# Antibody variants against a Gracilibacteria DNA starvation/stationary phase protection protein

The target was the DNA starvation/stationary phase protection protein from Gracilibacteria bacterium.

Target sequence: MMNEETKNLSTSALNHLLAAFTVTAQNARFCHWNVVGPVFEDNHEMFEDLYTFLAESIDEIAERVRALQEFPMSKLADYLTETSLQEYSLPMTAPQMQGAVLKDLEHISDEMHTFIKNTEDDHVTQDLIIGLKKEIEKKAWMFRAMLGK

Starting Fv, heavy (HC) and light (LC) chains each numbered sequentially: VH: DVQLQESGPSLVKPSQTLSLTCSVTGDSISKGFWSWIRKFPGNRLEYMGYVLNGEFNDYNPSLKSRISITRDTSKNQYYLDLNSVTTEDTATYYCANFVAAYWGQGTLVTVSA VL: DIVLTQSPATLSVTPGNSVSLSCRASQSVSRYLHWYQQKSHESPRLLIKYASNRASGIPSRFRGRGRGTRFRLSINSVETEDFGMYFCQQSYSSSDTFGGGTKLEIK

Folding the sequences together gives this model.
Amino acid sequence: MMNEETKNLSTSALNHLLAAFTVTAQNARFCHWNVVGPVFEDNHEMFEDLYTFLAESIDEIAERVRALQEFPMSKLADYLTETSLQEYSLPMTAPQMQGAVLKDLEHISDEMHTFIKNTEDDHVTQDLIIGLKKEIEKKAWMFRAMLGK
Amino acid sequence: DVQLQESGPSLVKPSQTLSLTCSVTGDSISKGFWSWIRKFPGNRLEYMGYVLNGEFNDYNPSLKSRISITRDTSKNQYYLDLNSVTTEDTATYYCANFVAAYWGQGTLVTVSA
Amino acid sequence: DIVLTQSPATLSVTPGNSVSLSCRASQSVSRYLHWYQQKSHESPRLLIKYASNRASGIPSRFRGRGRGTRFRLSINSVETEDFGMYFCQQSYSSSDTFGGGTKLEIK
Repeated sequence: MMNEETKNLSTSALNHLLAAFTVTAQNARFCHWNVVGPVFEDNHEMFEDLYTFLAESIDEIAERVRALQEFPMSKLADYLTETSLQEYSLPMTAPQMQGAVLKDLEHISDEMHTFIKNTEDDHVTQDLIIGLKKEIEKKAWMFRAMLGK
Repeated sequence: DVQLQESGPSLVKPSQTLSLTCSVTGDSISKGFWSWIRKFPGNRLEYMGYVLNGEFNDYNPSLKSRISITRDTSKNQYYLDLNSVTTEDTATYYCANFVAAYWGQGTLVTVSA
Repeated sequence: DIVLTQSPATLSVTPGNSVSLSCRASQSVSRYLHWYQQKSHESPRLLIKYASNRASGIPSRFRGRGRGTRFRLSINSVETEDFGMYFCQQSYSSSDTFGGGTKLEIK
């Protein structure tokens, strides 16, 4: 049986990722709707692929919180308070959108590293976060490649 | 009960590679974080790095160019290789899990000509 | 790197009295701050993990508190076996760091 302290560390980590993923998903939608320029179709699809992945991941994260017999953070206002990520605003060029998303994915990946380290006693949550971090890094690589990096 | 034991040379010459082994009993190293920490003369502790499941390694940036931490799950051992040592690498080396509830006894390694 | 500054460097106390040790981080480490005791010729021993959670087998006279950049370890009614070095460690950043230590010695 998982003790209360371990459950609280896991739930705190999961709720933070839930907030970060939700804000990033909406920023990806913002980019998907507003991107223009020479490589429009590729950018349009990449932003859609990102927020689609994040939507599925949000569900997995929230359901893990429920499996721990806790209630996931569920209000948009609370997400904006919890995460340090910022909502995007026009004007933005396509490279600026790609760069902003890349920076945010790298930030999230760093936070996931911290949570993987600090959920040592909850191997199931740790494994979930490891799996999601691998996918976040793959997405970051794709945006980095589009920027020529 | 989980036990960790360091083994390896107590004396290494400058420019050589320091290689240490941590043998773990009472738990499998296939899960969790397994780290190396060293203590210099003067009681300063330095976190060197860890290995997680063989998929994630993280190293102290000051050591990143010359450190490698690897593992062998079939032997339930993990390893430290520190290349190009100098006398400044003289320290007591500990293996530990993370967060370090379990520590090895420590092994003093002296780097001198 | 996140610098952890421990104070005082040395703290002299008569057994039975209480003490408080400080660890300050150069930037926020949230609650990812841990405390260790190391006696002469022994390996470090985990006392407190995640700012306030006592490790298994640690007496209740050891108490931790803090969040962000300021952390304290309290020892109520110091016993003779408590003398030694005390270190804080952060696990917030990818490059974990330790404080310089506080020596607790008999007055």

Every structure and outcome here came from a computed prediction, and none from an experiment.

## The heavy-chain aromatics and LC Tyr32

Given HC F33I and HC F56E, the first mutant was expected to bind better than the starting design. HC Phe33 had rested against target Ile116 and Lys117, and isoleucine kept only Lys117. HC Phe56 had covered target Ile130 and Lys133, whereas glutamate just grazed target His113. Reduced packing did not explain the gain, and neither edit could be credited alone. This mutant became the template, the design on which further edits were made.

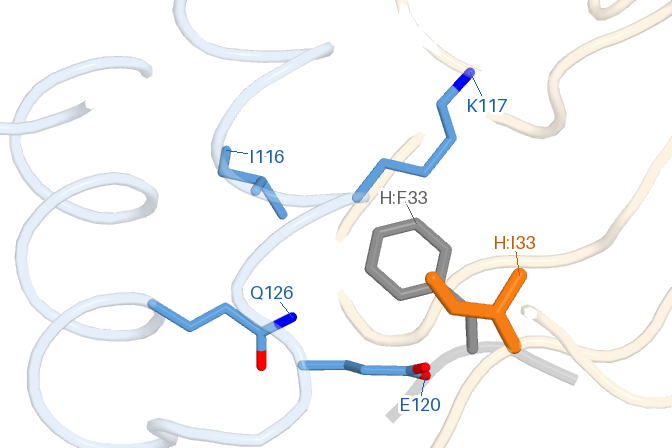
HC F33I near target Ile116 and Lys117, with the old side chain gray, the new one orange and target residues blue. Each close-up shows one of several predicted models, with close polar atoms joined by dashes; some don't hold up in repeat predictions, and the text doesn't count them.

For HC I33W with LC Y32W, the predicted direction of binding was steeply downward. HC Ile33 had leaned on target Lys117, and LC Tyr32 on target Leu9, Thr114 and Asn118. The mutant could not be placed reliably, so its contacts were unknown. Tryptophan may have been too bulky at either site. The template stayed unchanged.

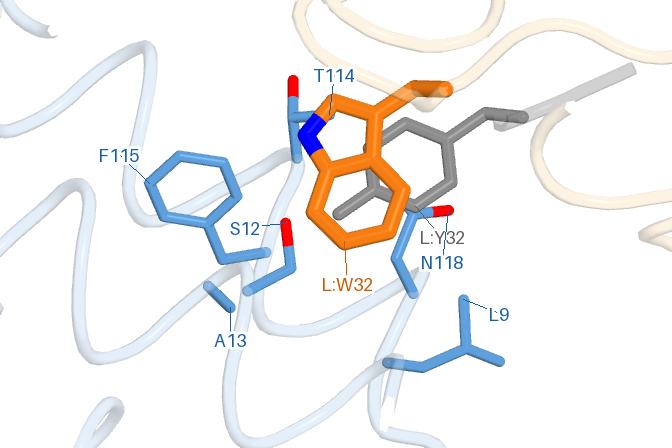
LC Y32W among target Leu9, Thr114, Phe115 and Asn118.

## The CDR3 loops and the target's aspartates

Think of HC F98L with LC S91G as a large downgrade to predicted binding. HC Phe98 had lain against target Lys117. LC Ser91 had hydrogen-bonded to target Asn118 and made backbone hydrogen bonds with both that residue and target Lys117. No trustworthy complex emerged, and both edits were dropped. Glycine, flexible and without a hydroxyl, may have loosened that network, although the leucine could also have contributed.

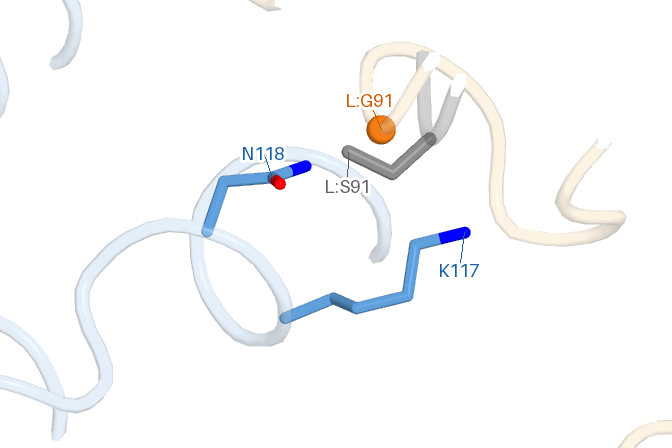
LC S91G laid onto the template's pose, beside target Lys117 and Asn118.

When HC K31R and LC S94R were introduced, the computed verdict for binding was improvement. HC Lys31 had made no lasting contact, but arginine reached from CDR-H1 to lie against target His123, hydrogen-bond to Gln126 and form a salt bridge with Asp127. LC Ser94 had only brushed target Lys117, while arginine paired with target Asp110 and leaned on His113. Reaching these carboxylates plausibly outweighed the loss of a salt bridge between LC Arg31 and target Glu5. Both edits entered the template.

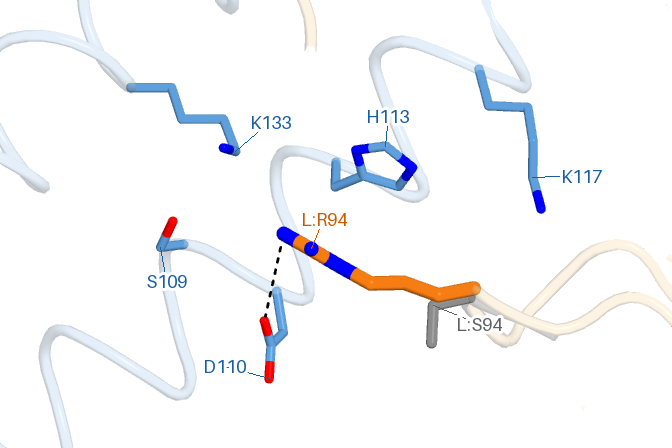
LC S94R with target Asp110, His113, Lys117 and Lys133.

## Around target Lys117 and Asn118

LC Y32D with LC Y50L greatly weakened predicted binding. Both tyrosines had packed against target Leu9 and Asn118, and LC Tyr32 also against target Thr114 and Phe115. The mutant had no dependable binding geometry. Removing both rings and putting a charge beside a partly hydrophobic patch probably cost too much, and neither edit was kept.

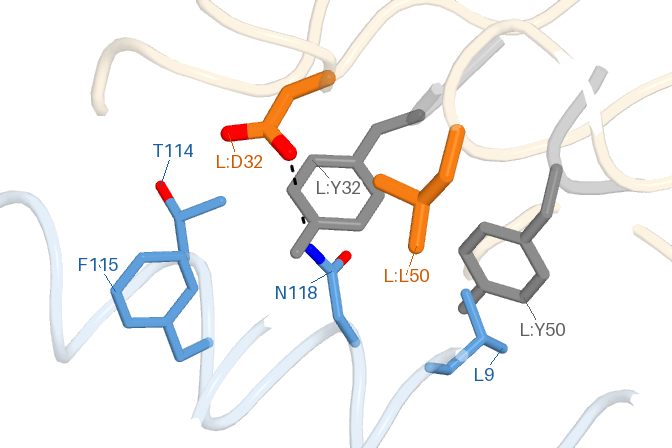
LC Y32D and LC Y50L facing target Leu9, Thr114, Phe115 and Asn118.

What was modelled next was HC N57I with HC F98G, and it appeared to enhance binding. HC residue 57 had no consistent contact before or after. HC Phe98 had pressed on target Lys117, whereas glycine only skimmed target Glu120. Next door, HC Val99 gained packing against target Lys117 and Glu120, and LC Arg31 recovered its salt bridge to target Glu5. Glycine perhaps let CDR-H3 settle differently, though its effect was not isolated. Both edits were carried forward.

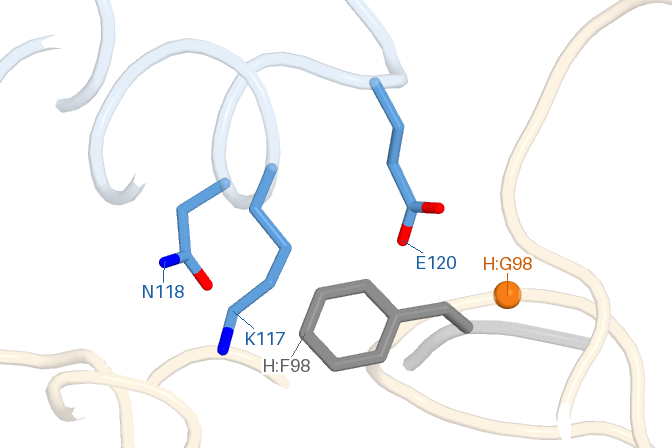
HC F98G near target Lys117, Asn118 and Glu120.

Given HC G98A and LC Y92E, the mutant was expected to fall far short of the template in binding. HC Gly98 had sat at the edge of target Glu120, and LC Tyr92 had made a backbone hydrogen bond with target Thr114. With no credible placement for the mutant, the cause stayed open: CDR-H3 may have needed glycine's freedom, or CDR-L3 may have tolerated an added acid poorly. The template was retained.

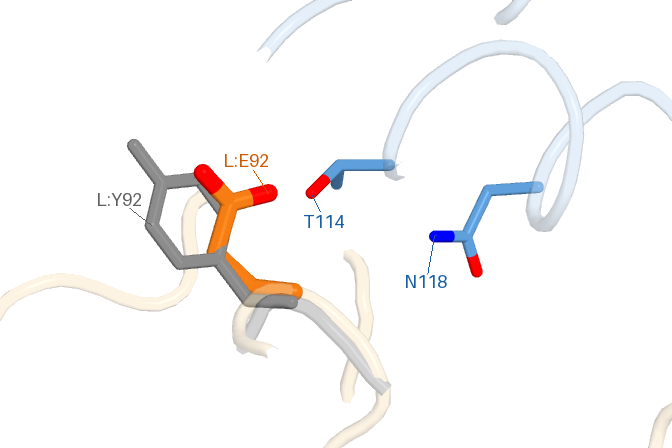
LC Y92E superimposed on the template's pose, with target Thr114 and Asn118.

## CDR-H2 and CDR-L1

For HC G54D with HC D58S, predicted binding moved upward. HC residue 54 held no stable contact in either form, and serine gave up the faint touch of HC Asp58 on target His113. Elsewhere, HC Leu52 gained packing against target Lys117, HC Glu56 came near the like-charged target Glu137, and LC Arg31 again lost its salt bridge to target Glu5. A small rearrangement of CDR-H2 may have helped, but these mixed changes gave no clear explanation. This mutant became the template.

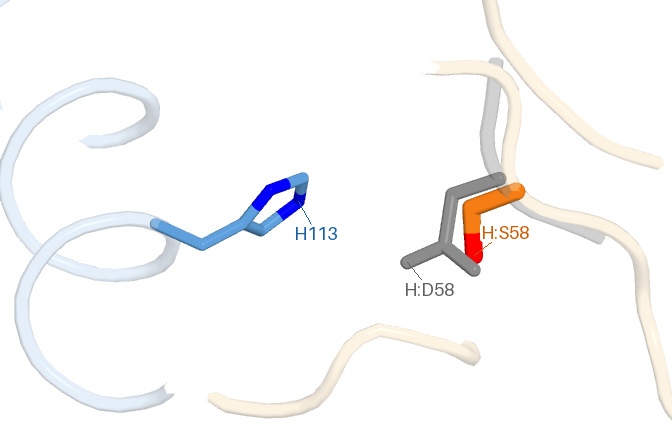
HC D58S beside target His113.

LC R31T with LC Y32S amounted to a severe downgrade in modelled binding. LC Arg31 had only grazed target Glu5, Asn8 and Leu9, and threonine still grazed Leu9. LC Tyr32 had covered target Thr114, Phe115 and Asn118, but serine scarcely reached Asn118. LC Ser91 also lost its hydrogen bonds to that asparagine, suggesting that the ring had supported the neighbouring polar contacts. Both edits were discarded.

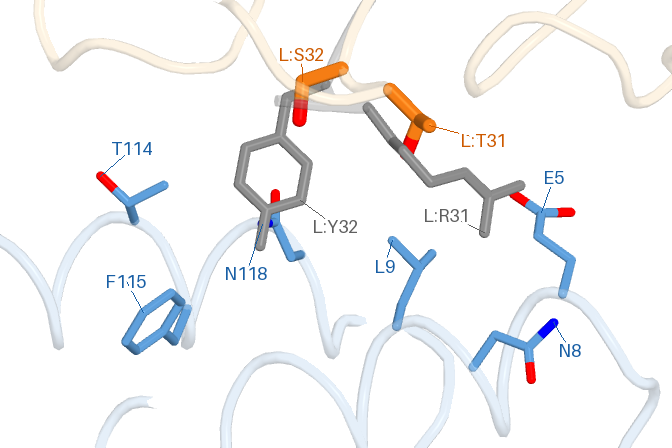
LC Y32S and LC R31T with target Glu5, Leu9, Thr114, Phe115 and Asn118.

With HC E56D and LC Y32T introduced, the predicted verdict was a large impairment of binding. Aspartate preserved what HC Glu56 had by then acquired, namely packing and a hydrogen bond with target His113 and a salt bridge to target Lys133, while avoiding target Glu137. Threonine kept only target Asn118 of the tyrosine's partners. LC Tyr50 gained a hydrogen bond to target Glu120, but LC Tyr92 lost its backbone bond to target Thr114, and HC Arg31 came off target His123. The missing ring seemed the likelier cause, and the template stood.

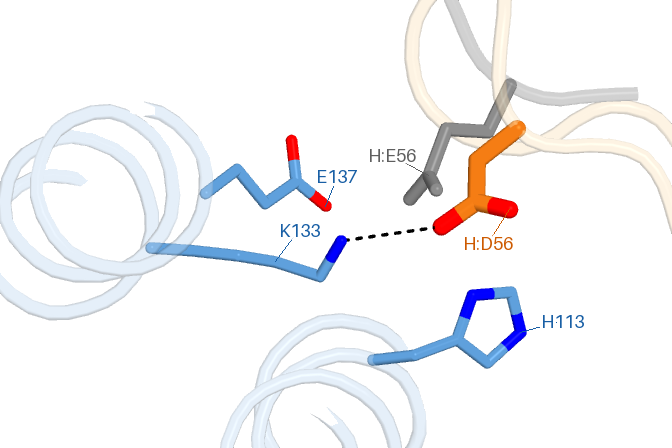
HC E56D among target His113, Lys133 and Glu137.

## Contacts from CDR-H1 and the CDR3 loops

HC R31F with LC Y92R weakened computed binding. Phenylalanine kept none of the contacts that HC Arg31 had made with target His123, Gln126 and Asp127. LC residue 92 retained its backbone hydrogen bond to target Thr114. That pointed toward the heavy-chain edit, since a phenyl ring cannot replace arginine's charge or hydrogen-bond donors. Neither edit was adopted.

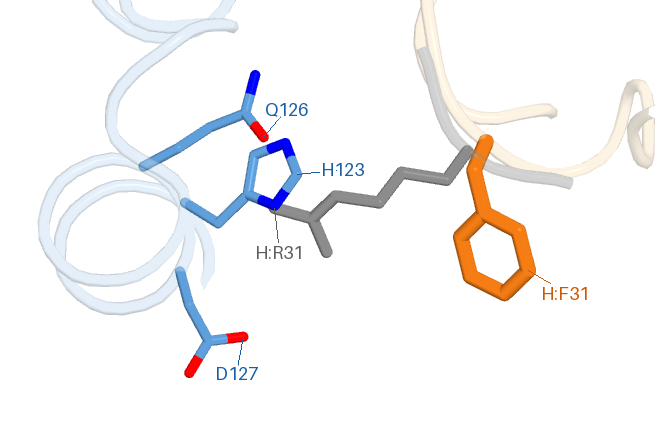
HC R31F opposite target His123, Gln126 and Asp127.

The next model carried HC V99K and LC S91F, which appeared to impair binding severely. HC Val99 had met target Glu120 through packing and a backbone hydrogen bond, and LC Ser91 had bonded to target Lys117 and Asn118. The mutant found no convincing position on the target. Phenylalanine may have crowded the serine's site, or lysine may have disturbed CDR-H3. The template was left as it was.

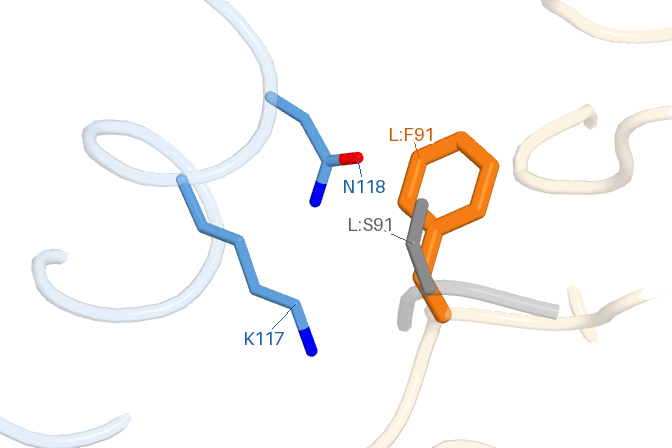
LC S91F overlaid on the template's pose, next to target Lys117 and Asn118.

## Near target Asp110 and His113

Given HC I33Y and LC R94Y, the mutant was expected to bind less well than the template. HC residue 33 lay against target Lys117 in either form. LC Tyr94 stayed against target His113 but replaced arginine's salt bridge to target Asp110 with packing and a hydrogen bond. A neutral partner probably suited that carboxylate less well, though the added bulk at HC 33 may also have mattered. Both edits were set aside.

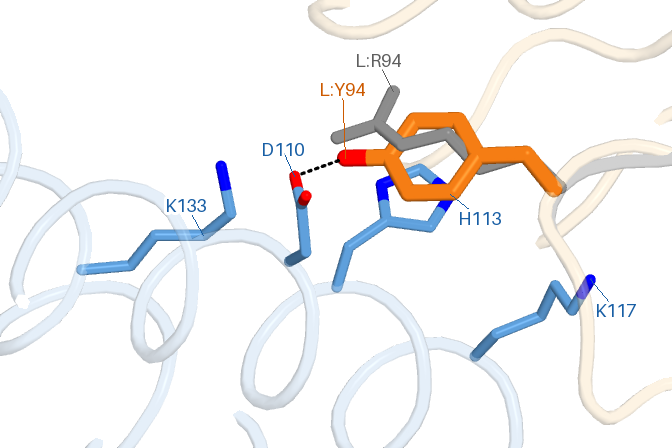
LC R94Y near target Asp110 and His113.

For HC N53Y with LC R94D, the predicted direction of binding was sharply downward. HC Asn53 had lightly touched target Ile116, Gln126 and Ile130, and tyrosine settled against Ile130. LC Asp94 lost the salt bridge to target Asp110 and merely brushed target His113 and Lys117, while HC Leu52 lost its packing against that lysine. Repulsion between the aspartates was a reasonable inference, and neither edit was kept.

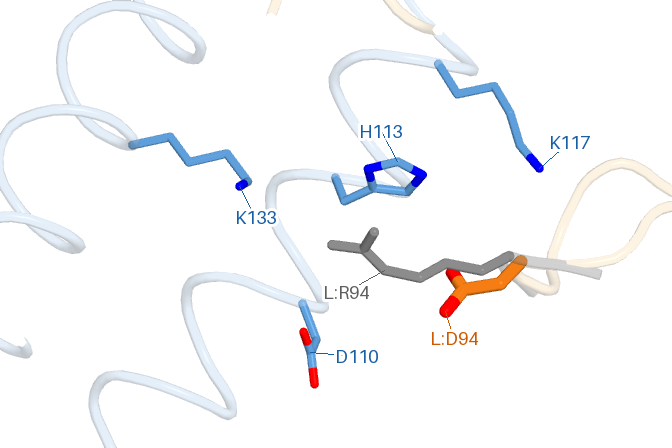
LC R94D with target Asp110, His113, Lys117 and Lys133.

## The interface as a whole

The best design carried HC K31R, F33I, G54D, F56E, N57I, D58S and F98G, together with LC S94R. It was predicted to bind far better than the start, and its interface was modelled with confidence.

Final sequence: VH: DVQLQESGPSLVKPSQTLSLTCSVTGDSISRGIWSWIRKFPGNRLEYMGYVLNDEEISYNPSLKSRISITRDTSKNQYYLDLNSVTTEDTATYYCANGVAAYWGQGTLVTVSA VL: DIVLTQSPATLSVTPGNSVSLSCRASQSVSRYLHWYQQKSHESPRLLIKYASNRASGIPSRFRGRGRGTRFRLSINSVETEDFGMYFCQQSYSRSDTFGGGTKLEIK

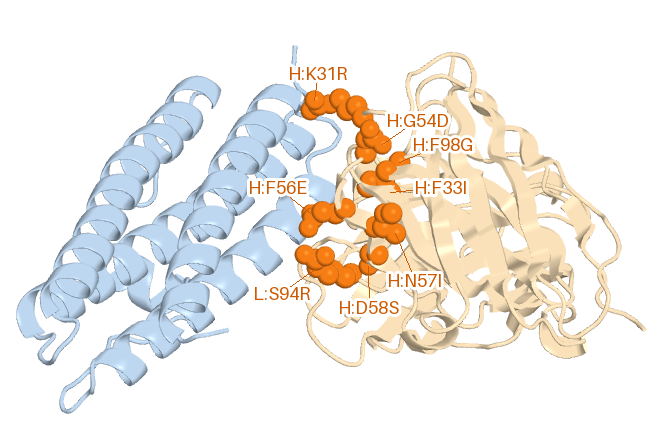
The final complex, with the target pale blue, the binder pale orange and side chains that differ from the start as orange spheres.

The predictions favored a binder gathered around the target helix bearing His113, Thr114, Lys117 and Asn118. Target Lys117 took packing from HC Ile33, Tyr50 and Leu52, a countercharge from LC Asp96, and backbone hydrogen bonds from LC Ser91 and Ser93. The patch around target Leu9, Phe115 and Asn118 suited the tyrosines at LC 32 and 50.

Farther out, they favored complementary charge: arginine at HC 31 for target Asp127, arginine at LC 94 for target Asp110, lysine at LC 49 for target Asp121, and an acid at HC 56 for target Lys133. In CDR-H3, the preferred pairing was HC Gly98 with HC Val99, the valine holding target Glu120.

Because the edits came in pairs, these preferences remained inferences. On that footing, the predictions argued against giving up HC Arg31 or LC Arg94, placing an aromatic ring at HC 33, or exchanging LC Ser91 for glycine or phenylalanine. They argued most consistently for keeping LC Tyr32, since every mutant that replaced it, with a larger or a smaller residue, was predicted to bind far worse.